Designing a minibinder against a bacterial hydroxylase domain protein

The target is an aspartyl/asparaginyl/proline hydroxylase domain-containing protein from Gammaproteobacteria.

Target sequence: MLELFEDQLVEIKEKYGHDCLKRVEDMFYPLLQQRSPLQADAKYIMPGLSTTPWLETNDFPQLQPLVTALMKSAGKIKQEMNAVMSGECEYVIDYEHYLGTQKDWKALYLFKNGQPNSAIANILPATWYIFNNELRDWHCPLLEVHFSVLQPGTVIKPHCDLWNFTLNLHFAVDIPASNCQIIVANEARNWQEGECLLFDYSYQHEAYNRSDKHRICLLMDIWHPNLSFAEREALVLIFTGIRKLFG

Starting binder sequence: MEKFLEIIGRRPKEKQEELLAFLEKAMEEFAAIQKRKEELGIYDDDKVIELALEVMIKIDAAR

All structures and binding effects described here are predicted by computation, and none has been measured in a laboratory.

1. The first design makes the replacement D60Y in helix 3 of the binder, where the aspartate hydrogen-bonds to the backbone of target M1. The change is predicted to impair binding, so the starting design is kept. The variant cannot be placed reliably on the target, but a plausible reading is that a bulky ring cannot reproduce the bond a short carboxylate makes at the start of the target's chain.

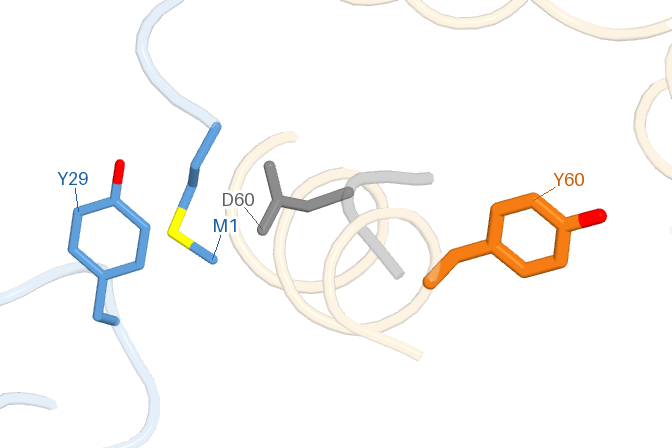
D60Y, overlaid on the earlier design's pose, with the old side chain in gray, the new one in orange, and target M1 and Y29 in blue. These views use one predicted model apiece and draw its polar contacts as dashes; some don't hold up in repeat predictions, and the text doesn't count them.

2. In helix 1, F4K puts a lysine in place of a phenylalanine that rests against target L4 and F246. This design comes out behind the starting design in the prediction. Its binding position is uncertain; most likely a charged group is poorly tolerated between two nonpolar target side chains.

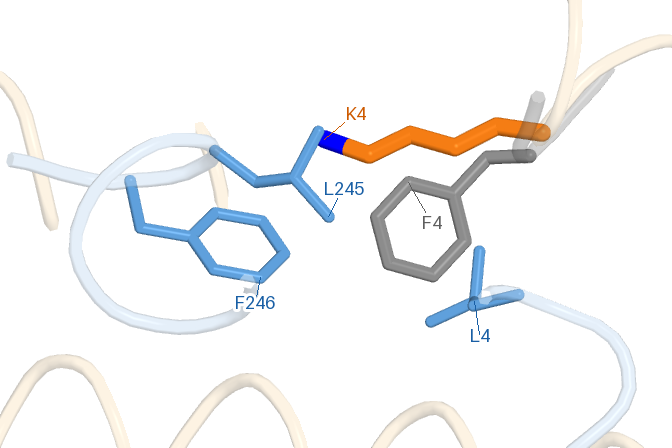
F4K, overlaid on the earlier pose, beside target L4, L245 and F246.

3. Two replacements come together, I42D and M56L. Binder I42, in a loop, only grazes target E96, while binder M56, in helix 3, nestles among target M1, L4, F28 and I242. The result is a predicted loss, with no dependable model of the new contacts. Aspartate may be repelled by the nearby glutamate, or leucine may fill the methionine's space less well, and this design cannot separate the two.

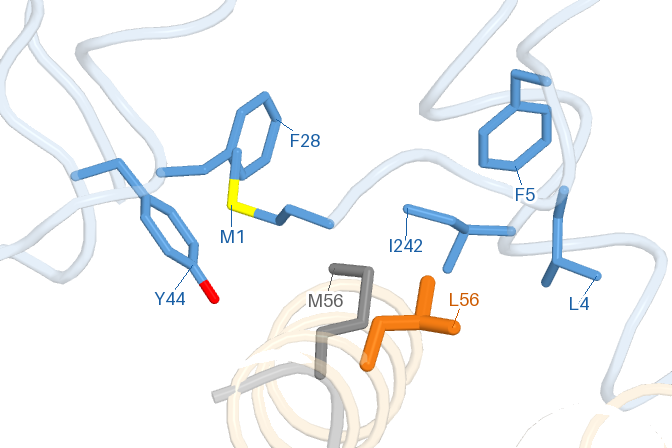
M56L among target M1, L4, F5, F28, Y44 and I242.

4. This design combines I7F and G41F. Binder I7, in helix 1, lies against target E3 and L4, and the binder's loop residue G41 brushes target E96. The pair is predicted to impair binding, and the complex is too uncertain to inspect. A ring at position 7 may crowd the target, or the loop may need the backbone freedom of glycine.

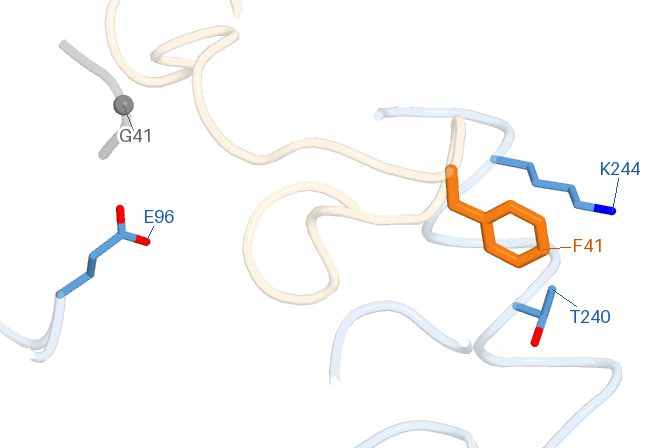
G41F, overlaid on the earlier pose, near target E96, T240 and K244.

5. The single replacement I42K puts a positive charge where the binder's isoleucine lightly touches target E96. It comes out behind in the prediction. One might expect a salt bridge, but there is no trustworthy bound arrangement to support one. Since both charges tried here occur in losing designs, the position may prefer a nonpolar side chain.

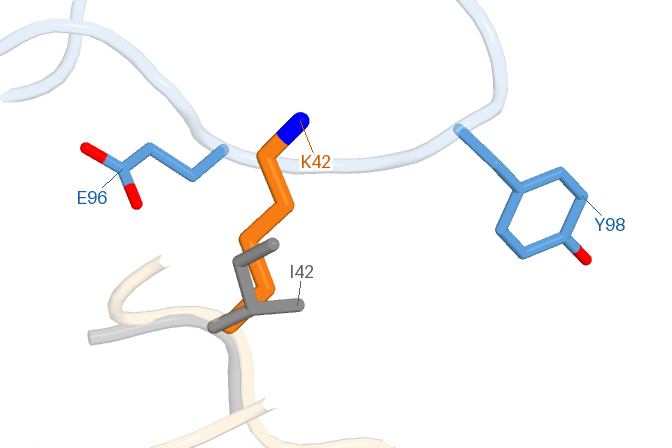
I42K with target E96 and Y98.

6. Next, F30W enlarges a helix 2 ring that contacts target F246, and D60L removes the aspartate that bonds to the backbone of target M1. Together they give a predicted loss, and where the variant sits is unresolved. A leucine side chain cannot hydrogen-bond, which fits the reading of D60Y, although tryptophan could also be too large for its site.

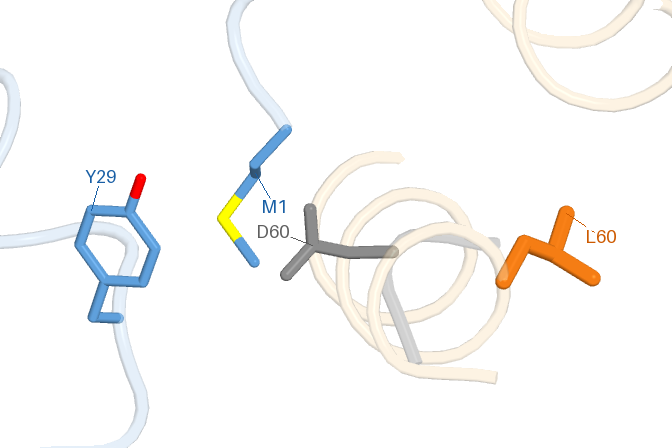
D60L, overlaid on the earlier pose, with target M1 and Y29.

7. The replacements I7Y and D60M both face the start of the target's chain, where the isoleucine touches target E3 and L4 and the aspartate bonds to target M1. Binding is predicted to be impaired, and no clear docking emerges. Every design with a ring at binder position 7 or without D60 has fallen behind, so either change could be responsible.

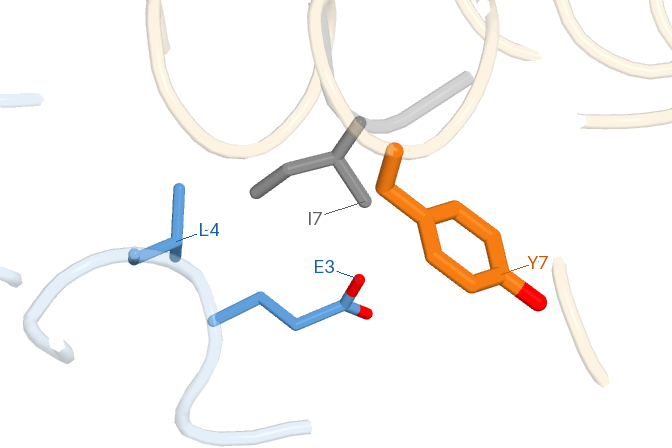
I7Y, overlaid on the earlier pose, next to target E3 and L4.

8. Here I7V shortens the side chain lying on target E3 and L4, and I49M alters a well-connected residue of helix 3. Binder I49 contacts target Y44, L162, W163 and F239 and has a backbone hydrogen bond with that tyrosine. The design comes out behind in the prediction, without a credible bound structure. Both changes keep nonpolar character, which suggests that size or shape matters at one or both sites.

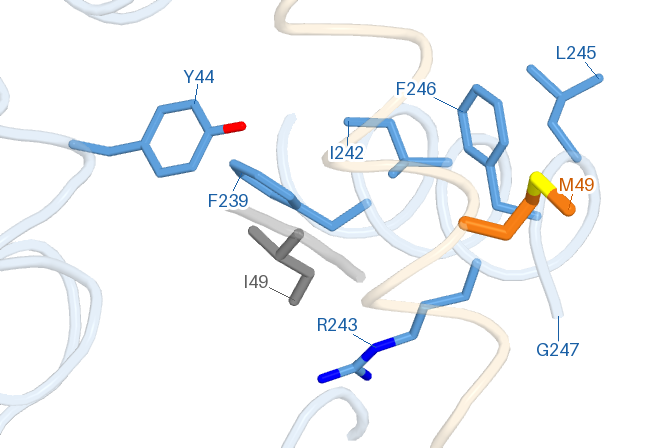
I49M, overlaid on the earlier pose, with target residues including Y44, F239, I242 and R243.

9. The replacements K13S, in helix 2, and I57A, in helix 3, affect binder residues that have no consistent contact with the target. The outcome is a predicted loss, and the starting design remains the best design so far. The variant's placement is doubtful, and the contacts do not explain the result.

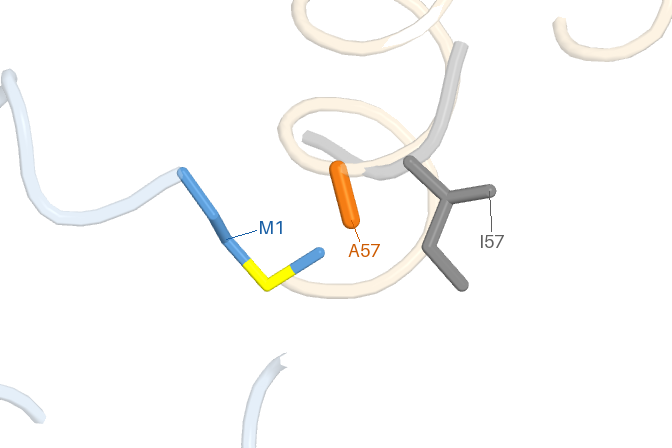
I57A, overlaid on the earlier pose, near target M1.

10. Now M56L is paired with Q34R. Binder M56 sits among target M1, L4, F28 and I242, while binder Q34, in helix 2, just reaches target G247. The pair is predicted to improve binding, and both replacements are carried forward. Binder R34 hydrogen-bonds to the backbone of target F246 and lies against G247, whereas binder L56 keeps only target M1. Elsewhere, binder D44 meets target Y98 and binder V48 meets target G247, but binder R10 loses its salt bridge to target E6. The long, positive arginine plausibly secures the end of the target's chain, though neither replacement is tested alone.

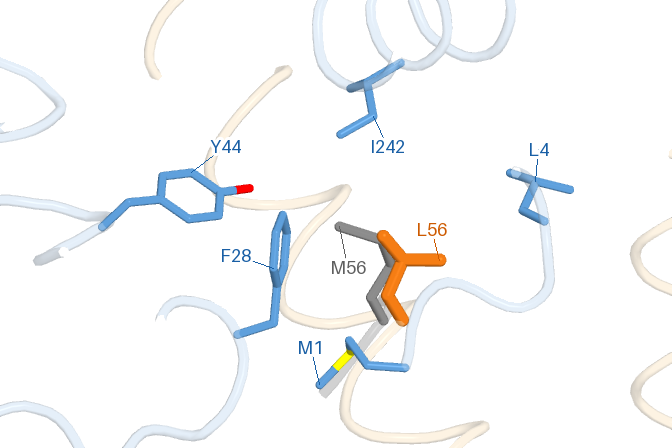
M56L with target M1, L4, F28, Y44 and I242.

11. On this new background, R11V replaces a loop arginine that forms a salt bridge with target E3. The design comes out far behind the best design so far in the prediction. No reliable complex is obtained, but valine cannot pair with a carboxylate, so this charge pair appears to be an important anchor.

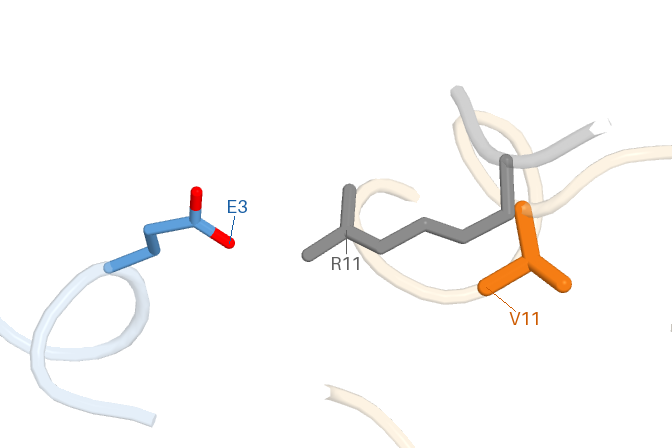
R11V beside target E3.

12. This design joins G41N, at the loop glycine that skims target E96, with D45E, at a helix 3 aspartate that forms a salt bridge with target R243. The predicted loss is large, and the new contacts cannot be read with confidence. Glutamate keeps the charge but may hold it in the wrong place. Alternatively, the loop may depend on glycine, which design 4 also removes.

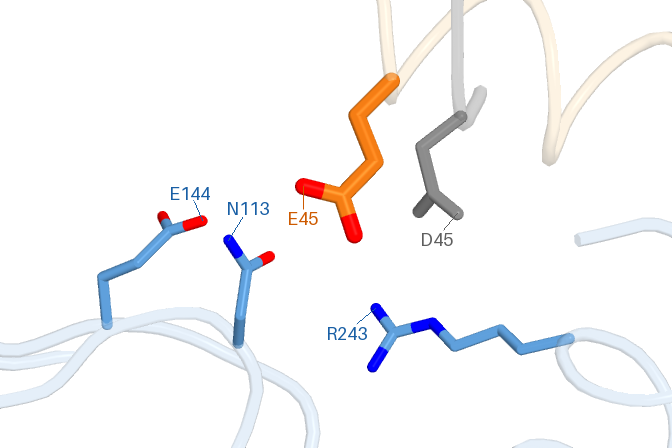
D45E with target N113, E144 and R243.

13. The replacement D44Y puts an aromatic ring on the binder's loop, where the aspartate leans on target Y98. Predicted binding is essentially unchanged, and the replacement is not kept. The new tyrosine touches target G247 instead, binder Y43 picks up target H97 and Y98, and binder I42 moves from target Y98 to Y95. The loop seems to exchange one set of contacts for another of similar worth.

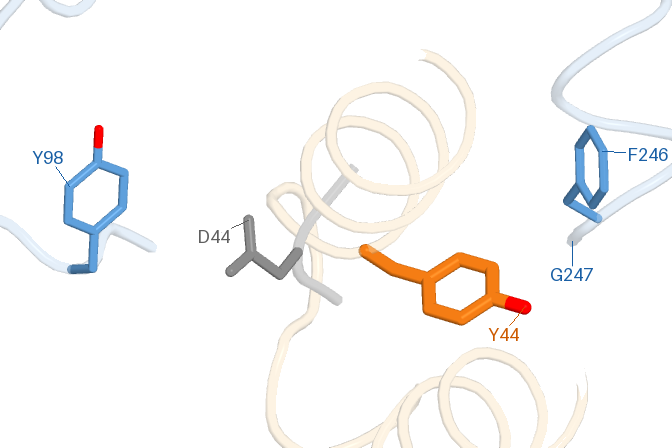
D44Y with target Y98, F246 and G247.

14. Two side chains shrink with K3S and F30L. Binder K3 lies along target L4, and binder F30 presses on target F246. The pair is predicted to impair binding greatly, leaving the binder without a well-defined position. Lost nonpolar contact at either site is a likely cause. Both replacements of F30 occur in losing designs, but each comes with a second change.

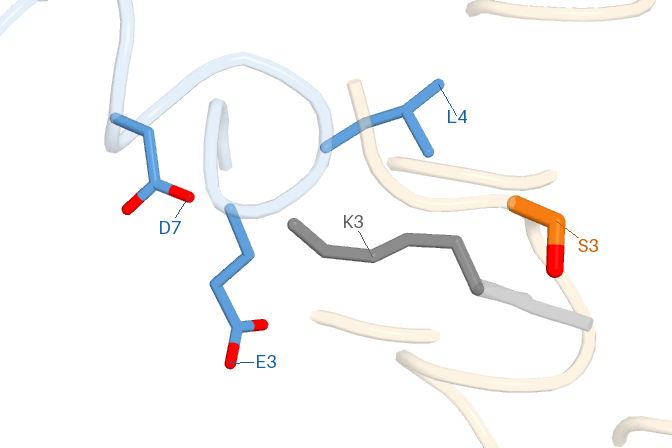
K3S, overlaid on the earlier pose, near target E3, L4 and D7.

15. In helix 3, A52G removes a methyl group that contacts target I242 and F246. The result is a large predicted gain, and this becomes the best design so far. The glycine hardly touches those residues, but binder L53 gains target L2 and I242, and binder L56 gains target F5. Binder I49 gives up its hydrogen bond and packing with target Y44, and binder I57 loses target M1. Glycine usually destabilizes a helix, so the likely benefit is room for the helix to settle and engage its larger side chains.

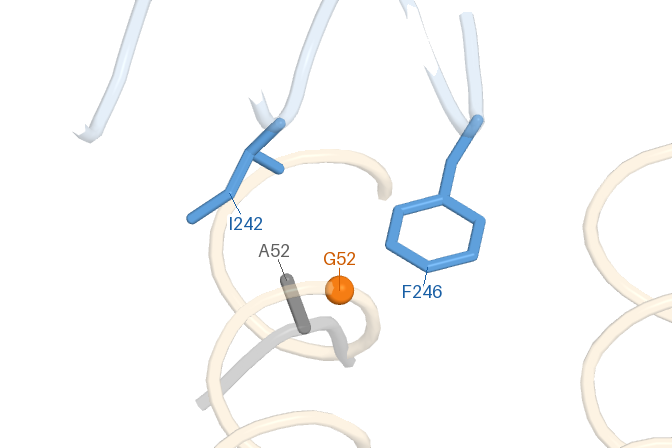
A52G facing target I242 and F246.

16. With G52 in place, F4V trims the helix 1 phenylalanine that touches target L4 and F246. The design comes out ahead in the prediction, and the replacement is kept. Valine retains target L4, the binder's own M1 now rests on target F246, and binder R34 adds a hydrogen bond to the backbone of target G247. Taken with F4K, which was made on the starting design, this suggests that the position needs nonpolar character but not a ring.

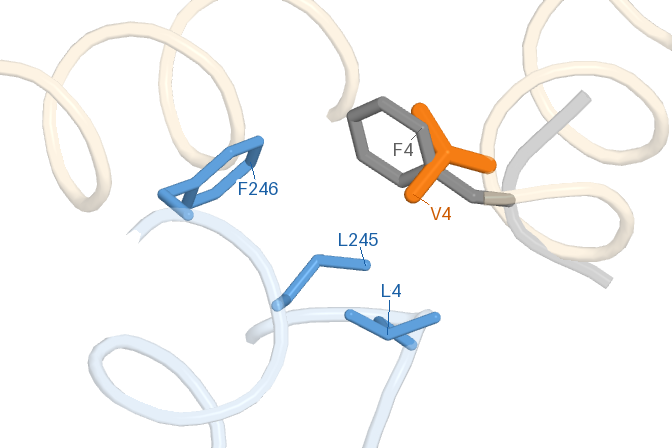
F4V beside target L4, L245 and F246.

The best design overall carries F4V, Q34R, A52G and M56L. It comes out far ahead of the starting design in the prediction, and its interface is modelled with confidence.

Final binder sequence: MEKVLEIIGRRPKEKQEELLAFLEKAMEEFAAIRKRKEELGIYDDDKVIELGLEVLIKIDAAR

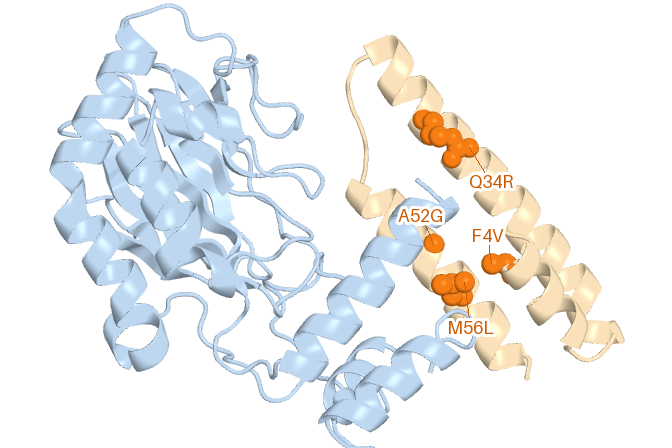
The whole final complex, with the target in pale blue, the binder in pale orange, and the side chains that differ from the start as orange spheres.

The predictions favor a binder that covers the nonpolar surface formed largely by the two ends of the target's chain. Binder M1, M27, F30, V48, V55 and L56 surround target F246, and binder K3, V4 and I7 cover target L4. Along helix 3, I49 contacts target Y44, L162, W163 and F239, while L53 contacts target L2, F28, Y44 and I242. Fit appears to count for more than bulk here, with glycine favored over alanine at binder position 52 and valine over phenylalanine at position 4.

Around this core, the favored design supplies complementary polar groups. Binder R10, R11 and R63 pair with target E3, binder D45 with target R243, and binder E50 with target K43. Binder R34, which arrives together with L56, hydrogen-bonds to the backbone at the end of the target's chain, and binder D60 does so near its start.

Single replacements argue against lysine at binder positions 4 and 42, tyrosine at 60 and, most strongly, valine in place of R11. The predictions also disfavor designs that alter binder I7, F30, G41, D45 or I49, although that evidence comes only from paired replacements.